Nanobody variants against the response regulator QseB

The target is the two-component system response regulator QseB from Vibrionaceae, possibly a single domain of it.

Target sequence: MKVLVVEDEIVLGEQIVAGLENNGWVAELSCDGIDALYRATSEPWDAIILDLGLPKLDGLTVLKGIRDENVTCPVIILSARNELTQRVEGLNAGAMII

Starting nanobody, numbered sequentially along the chain: QVQLVESGGGLVQAGGSLRLSCAASGFTSRIIAMAWYRQAPGKEREWVAAIYVKYGELKYADSVKGRFTISRDNAKNTVYLQMNSLKPEDTAVYYCYVLSRRRYWGQGTQVTVSA

The predicted pose of the binder on its target:
Amino acid sequence: MKVLVVEDEIVLGEQIVAGLENNGWVAELSCDGIDALYRATSEPWDAIILDLGLPKLDGLTVLKGIRDENVTCPVIILSARNELTQRVEGLNAGAMII
Amino acid sequence: QVQLVESGGGLVQAGGSLRLSCAASGFTSRIIAMAWYRQAPGKEREWVAAIYVKYGELKYADSVKGRFTISRDNAKNTVYLQMNSLKPEDTAVYYCYVLSRRRYWGQGTQVTVSA
């Protein structure tokens, strides 16, 4: 029910959050990998949507850091930025690379 | 009791070098990442460089790539920032950041680069 969205493009990030909220989820946006790593490891999340295309921090490095801290919730890797609906629907299937 | 002790700041001429240190002590949980941020007068604090402790992976802001080097002494829990080819634009208060169970910030050390 609670999703961390990691996306540096504000408009896309807000669209993903809005899509999740329209489906009854609570969602919060993080715009950089350092903030995301902190938030993902300091409180519980039901899923994390993680953009690999982060300009300051490699999305794979963030994922490794999250998993090293035993955060086991599903992580959905964004590989194409315009597939919001498909990615939202993937959250219930667990972690996937999209 | 967690403590972050920064040192190495000062006044330097453009083109010069400085090395900042941040000694971290009192941590009871694993240190996940260590980083440097900076804040120039009237500007937002900005990220400079980070090291991810377990794998030693290094990341840099584009504005400092090739000029700054972050490193860590595992035995001392000390992170360094070697700053070369300094420019007046690098003038700022530099903050040590440590991510463990919580986020920790140092008090900052002033770096001033004169033309």

All structures and binding effects described here are computed predictions, and none has been measured.

The first variant changes L to G at position 99, in the binder's CDR3, and the modelled interface deteriorates. In the parent, which is always the best design so far, L99 rests against target L37 and Y38. Glycine has no side chain to cover these residues and also makes the backbone more flexible. The variant cannot be placed on the target with confidence, so the loss of hydrophobic contact is only a likely explanation. Leucine stays.

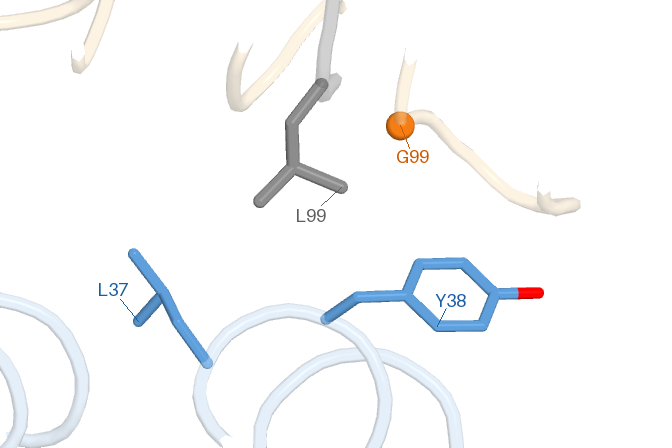
L to G at position 99 beside target L37 and Y38, with the old side chain in gray, the new one in orange and target residues in blue. Here and below, any dashes link polar atoms that lie close in one sampled model; the text follows the consensus of the predictions, so the two can differ.

Changing A to V at position 33, in CDR1, greatly improves the modelled interface. The alanine makes no consistent contact with the target, whereas valine reaches target I34. Its extra methyl groups probably fill space beside this hydrophobic side chain, enough to outweigh the contact that binder Y52 loses with target L57. This variant becomes the parent.

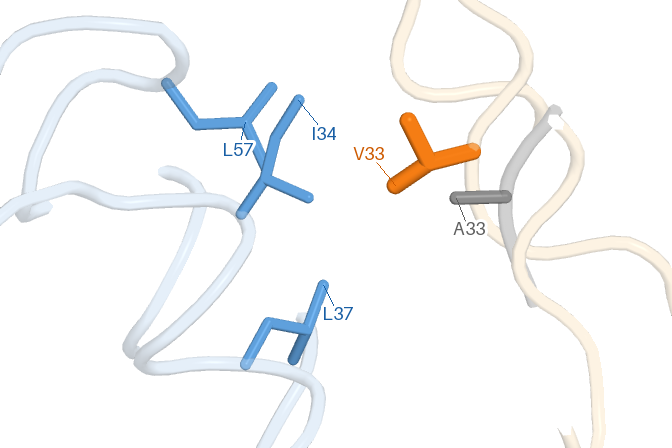
A to V at position 33, with target I34, L37 and L57.

The next variant combines E to D at position 57, in CDR2, with R to G at position 102, in CDR3. The modelled interface improves. Binder D57 keeps the glutamate's hydrogen bond to target T61 and its salt bridge with target K64, and the shorter side chain also nestles against T61. Position 102 has no stable target contact as either residue, and binder K59 loses a hydrogen bond to the backbone of target L54. The closer fit of aspartate is a plausible cause, but neither mutation is tested alone. Both are carried forward.

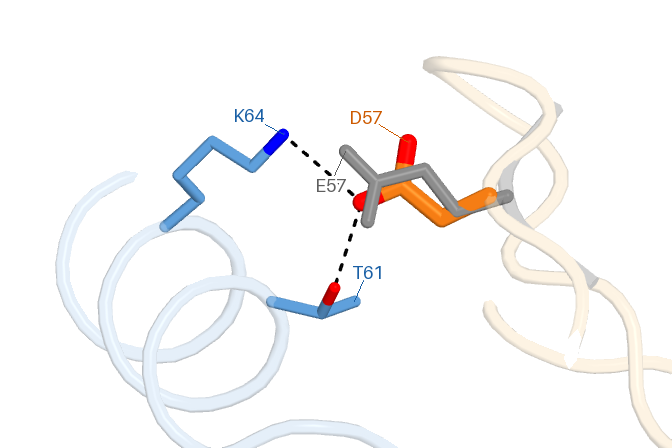
E to D at position 57, with target T61 and K64.

With R to G at position 101, in CDR3, the modelled interface is essentially unchanged. The arginine only grazes target Y38, and the glycine has similarly faint contact with target Y38 and S42. Removing a long, charged side chain at so little cost suggests that it lies outside the main binding surface. The parent keeps R101.

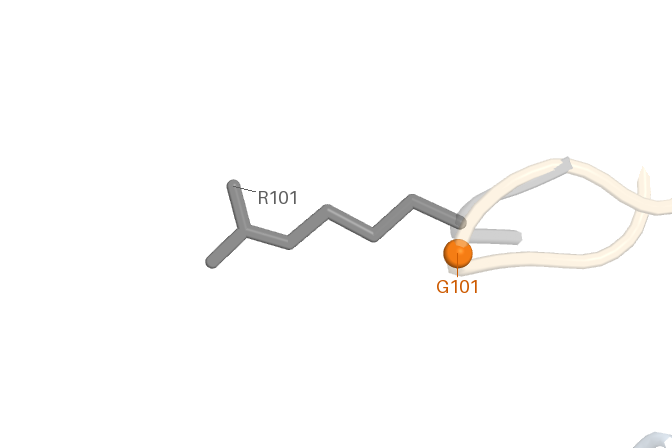
R to G at position 101, with no target residue near enough to be drawn.

Replacing Y with W at position 52, in CDR2, makes the modelled interface deteriorate sharply. Binder Y52 lies against target L37, T61 and G65 and forms a hydrogen bond with target D68. Tryptophan retains L37 and T61 but loses G65 and the hydrogen bond. Binder D57 also loses its close fit to T61 and its salt bridge with target K64, and binder K59 leaves target P55. A new salt bridge between binder R103 and target D35 does not compensate. The larger ring probably disturbs the seating of CDR2, and tyrosine is retained.

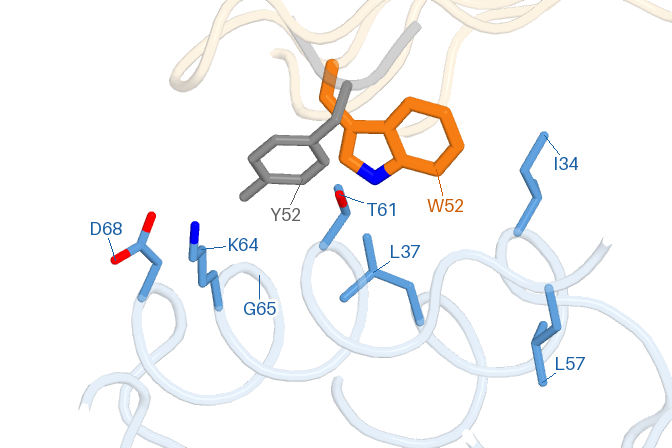
Y to W at position 52, with target residues including L37, T61, G65 and D68.

Mutating R to H at position 103, in CDR3, leaves the modelled interface about as it was. Histidine leans against target Y38 just as arginine does, and binder Y37, in the framework, gains contact with target K56. Both arginine and histidine end in flat groups that can lie against an aromatic ring, so a full positive charge seems unnecessary here. The mutation is not adopted.

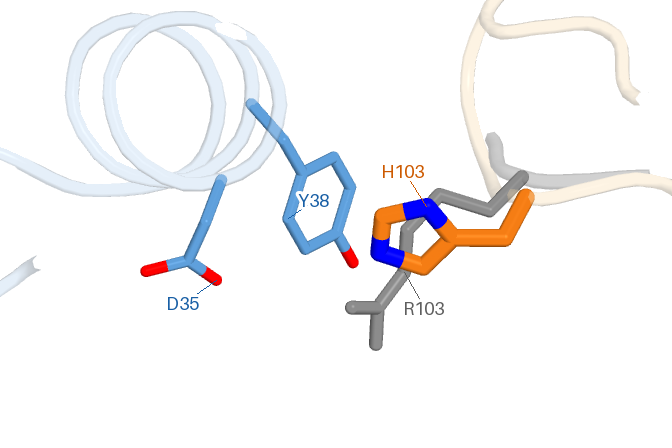
R to H at position 103, with target D35 and Y38.

A variant with Y to K at position 52 shows a large deterioration in the modelled interface. No reliable bound arrangement emerges to compare with the tyrosine's contacts to target L37, T61, G65 and D68. Lysine could in principle pair with D68, but it lacks the broad ring and would bring a charge close to a partly nonpolar surface. Together with the tryptophan result, this suggests that the site selects for tyrosine's size and shape. The parent stands.

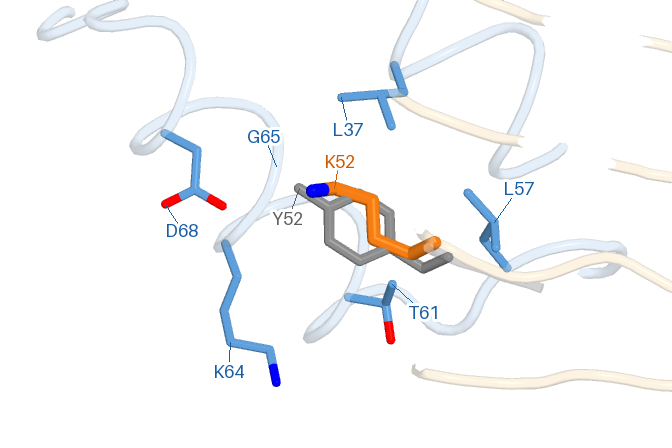
Y to K at position 52, with target residues including L37, T61, G65 and D68.

When V to F at position 33 is paired with R to N at position 103, the modelled interface deteriorates severely. In the parent, these binder positions touch target I34 and Y38, respectively, while the variant's placement is too uncertain to assign contacts. Phenylalanine may be too bulky for the space that valine occupies, and asparagine may be too short to cover Y38. Their effects cannot be separated, and both are discarded.

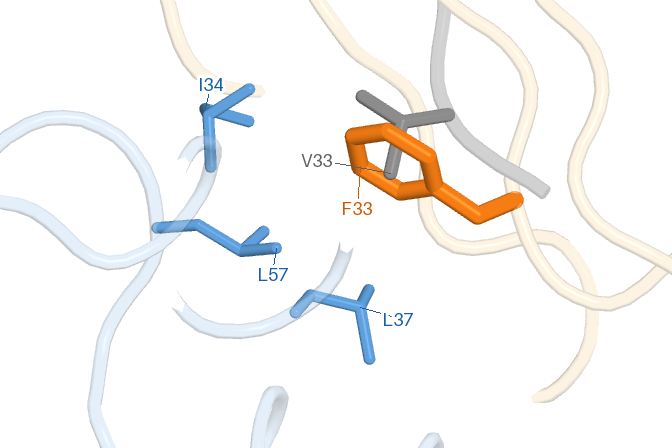
V to F at position 33, with target I34, L37 and L57.

Exchanging K for R at position 54, in CDR2, makes no appreciable difference to the modelled interface. Either side chain runs alongside target D68 and forms a salt bridge with it. A long, positively charged residue appears to be sufficient, with no clear advantage from arginine's broader tip. Lysine remains in the parent.

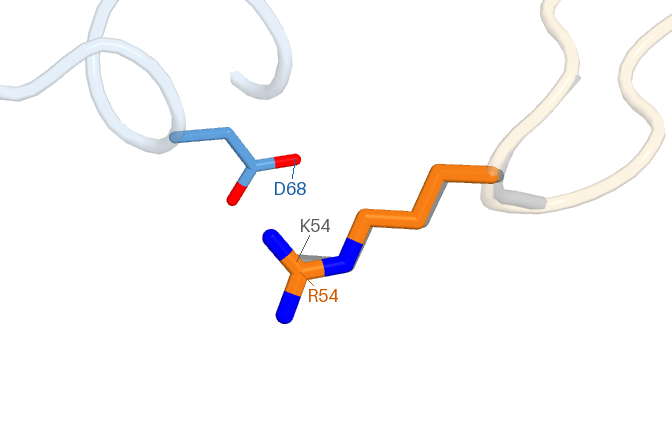
K to R at position 54, with target D68.

The modelled interface is next evaluated with D to T at position 57, and it deteriorates. Aspartate sits against target T61, hydrogen-bonds to it and pairs with target K64, whereas threonine only brushes T61. Contacts also disappear between binder V33 and target I34, binder Y55 and target D68, and binder K59 and target P55. Since both glutamate and aspartate make the salt bridge, a negative charge here probably helps hold the surrounding interface in place. D57 is kept.

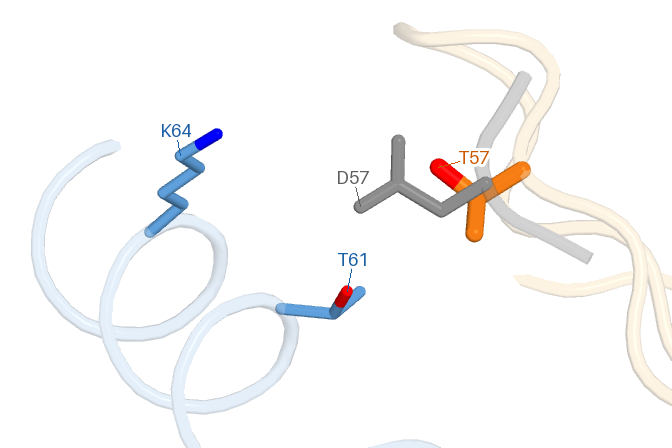
D to T at position 57, with target T61 and K64.

Together, V to L at position 33 and Y to M at position 97, in CDR3, cause the modelled interface to deteriorate markedly. Binder L33 keeps target I34 and also reaches target L57, but M97 has little of the tyrosine's contact with I34. Framework residue W47 of the binder gains contact with I34, while binder D57 loses its snug fit to target T61 and its salt bridge with target K64, and binder K59 loses target P55. Crowding by leucine, loss of the aromatic ring or both could be responsible. The added hydrophobic contacts do not rescue the variant, and it is dropped.

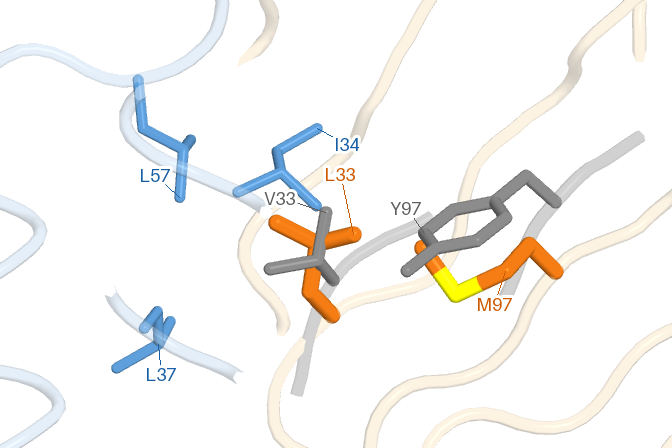
V to L at position 33 and Y to M at position 97, with target I34, L37 and L57.

Another variant carries K to T at position 54 and R to I at position 101. Its modelled interface deteriorates substantially. Short, neutral T54 loses the salt bridge with target D68 and hardly reaches that residue, and I101 loses the arginine's marginal contact with target Y38. Binder I32 gains target L37, but the links from binder D57 to target K64 and from binder K59 to target P55 are gone. Because position 101 tolerates glycine, the lost charge at 54 is the likelier cause, although a harmful effect of isoleucine cannot be excluded. Neither mutation is kept.

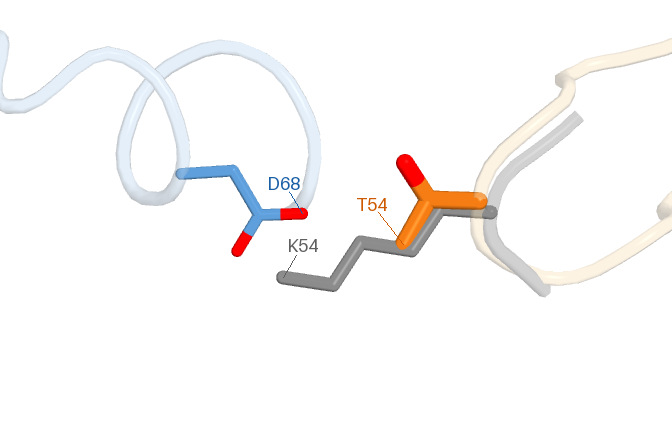
K to T at position 54, with target D68.

With I to L at position 32, in CDR1, the modelled interface improves. Isoleucine contacts target E69, and leucine keeps that contact while also reaching target L37. The two side chains are the same size, but leucine branches farther from the backbone, which probably lets it cover more of this hydrophobic patch. The variant becomes the new parent.

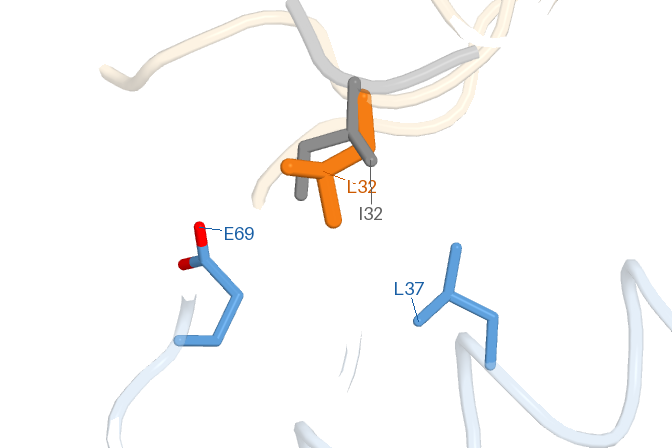
I to L at position 32, with target L37 and E69.

Introducing K to R at both position 54 and position 59, in CDR2, makes the modelled interface deteriorate. Binder R54 preserves the salt bridge with target D68. In the parent, binder K59 extends along the target loop of P55, K56, L57 and D58 and forms a salt bridge with D58. Arginine retains only the K56 contact and instead hydrogen-bonds to the backbone of target L54. As R54 alone is neutral in the previous parent, position 59 is the probable source of the loss, suggesting that shape matters there as well as charge. Both lysines stay.

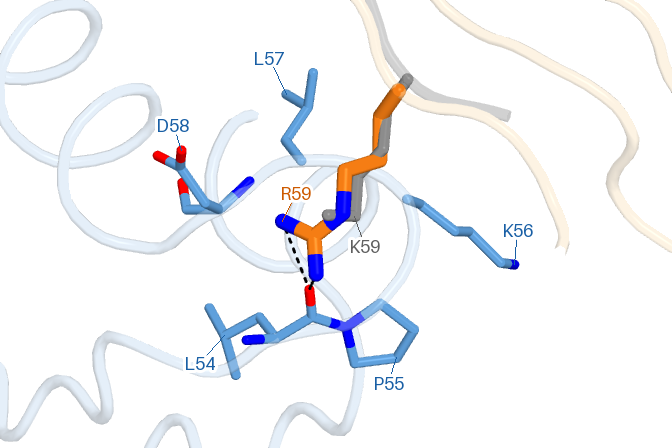
K to R at position 59, with target L54, P55, K56, L57 and D58.

After a change from K to D at position 59, the modelled interface deteriorates. Aspartate gives up the lysine's contact along the target loop and its salt bridge with target D58, leaving only a faint touch on target K56. Binder Y37 also loses its hydrogen bond to K56. The new side chain is probably too short to follow the loop, and its charge may be repelled by D58. The parent is unchanged.

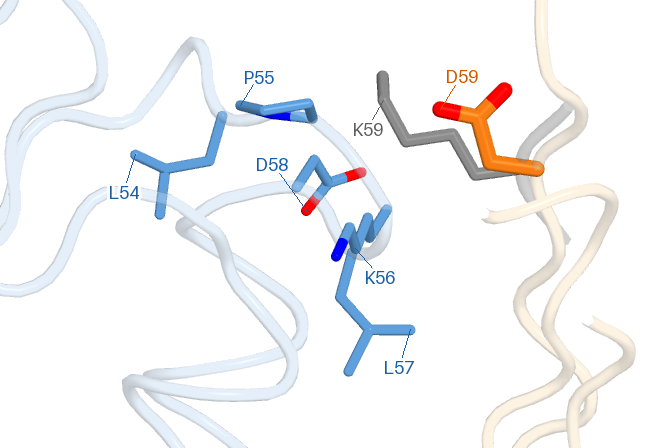
K to D at position 59, with target L54, P55, K56, L57 and D58.

Combining Y to W at position 52 with L to M at position 99 brings a steep deterioration in the modelled interface. Binder W52 keeps target T61 and G65 but trades L37 for K64. Binder M99 keeps target L37 and Y38 and adds I34. Elsewhere, binder Y37 loses its hydrogen bond to target K56, and binder D57 fits less closely against T61. Tryptophan is also damaging on its own in an earlier parent, so it is the likely cause, and the effect of methionine remains unknown. Neither is adopted.

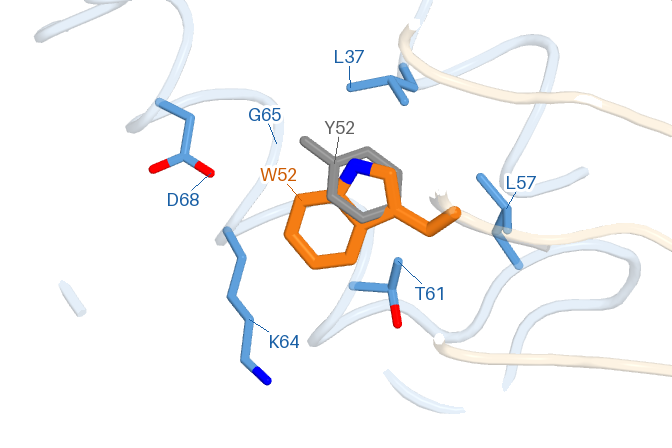
Y to W at position 52, with target residues including L37, T61, K64 and G65.

The best design overall carries I to L at position 32, A to V at position 33, E to D at position 57 and R to G at position 102. Its modelled interface is greatly improved over the start and is predicted with confidence.

Final sequence: QVQLVESGGGLVQAGGSLRLSCAASGFTSRILVMAWYRQAPGKEREWVAAIYVKYGDLKYADSVKGRFTISRDNAKNTVYLQMNSLKPEDTAVYYCYVLSRGRYWGQGTQVTVSA

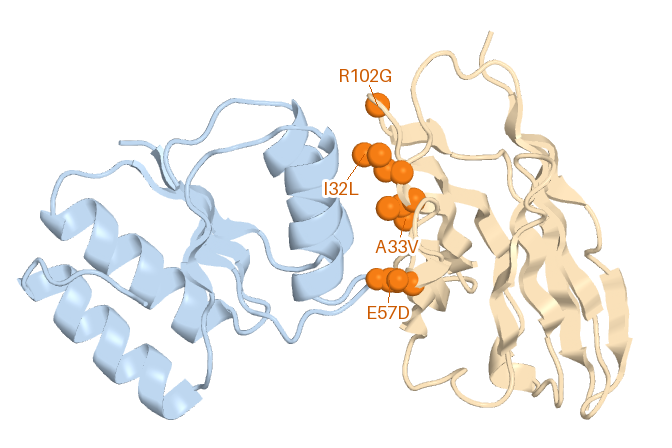
The final complex, with the target in pale blue, the binder in pale orange and side chains that differ from the start as orange spheres.

Against this target, the predictions favor closely fitted nonpolar and aromatic side chains over target I34, L37 and Y38. On the binder, these are leucine at 32 and 99, valine at 33, and tyrosine at 52 and 97, although 97 is changed only in combination. Around that patch they favor complementary charges: lysine or arginine at binder position 54 for target D68, an acidic residue at 57 for target T61 and K64, and lysine at 59 for the target loop ending at D58. Binder R30, Y37, W47 and Y55 also make contacts but are untested. Position 101 tolerates glycine and position 103 tolerates histidine, without predicted gain.

The predictions argue against tryptophan or lysine at binder position 52, glycine at 99, threonine at 57 and aspartate at 59. Residues larger than valine at 33, threonine at 54 and arginine at 59 also look unfavorable, though that evidence comes only from paired mutations. Overall, they favor small adjustments of side-chain shape that add contact while leaving the CDR2 salt bridges intact.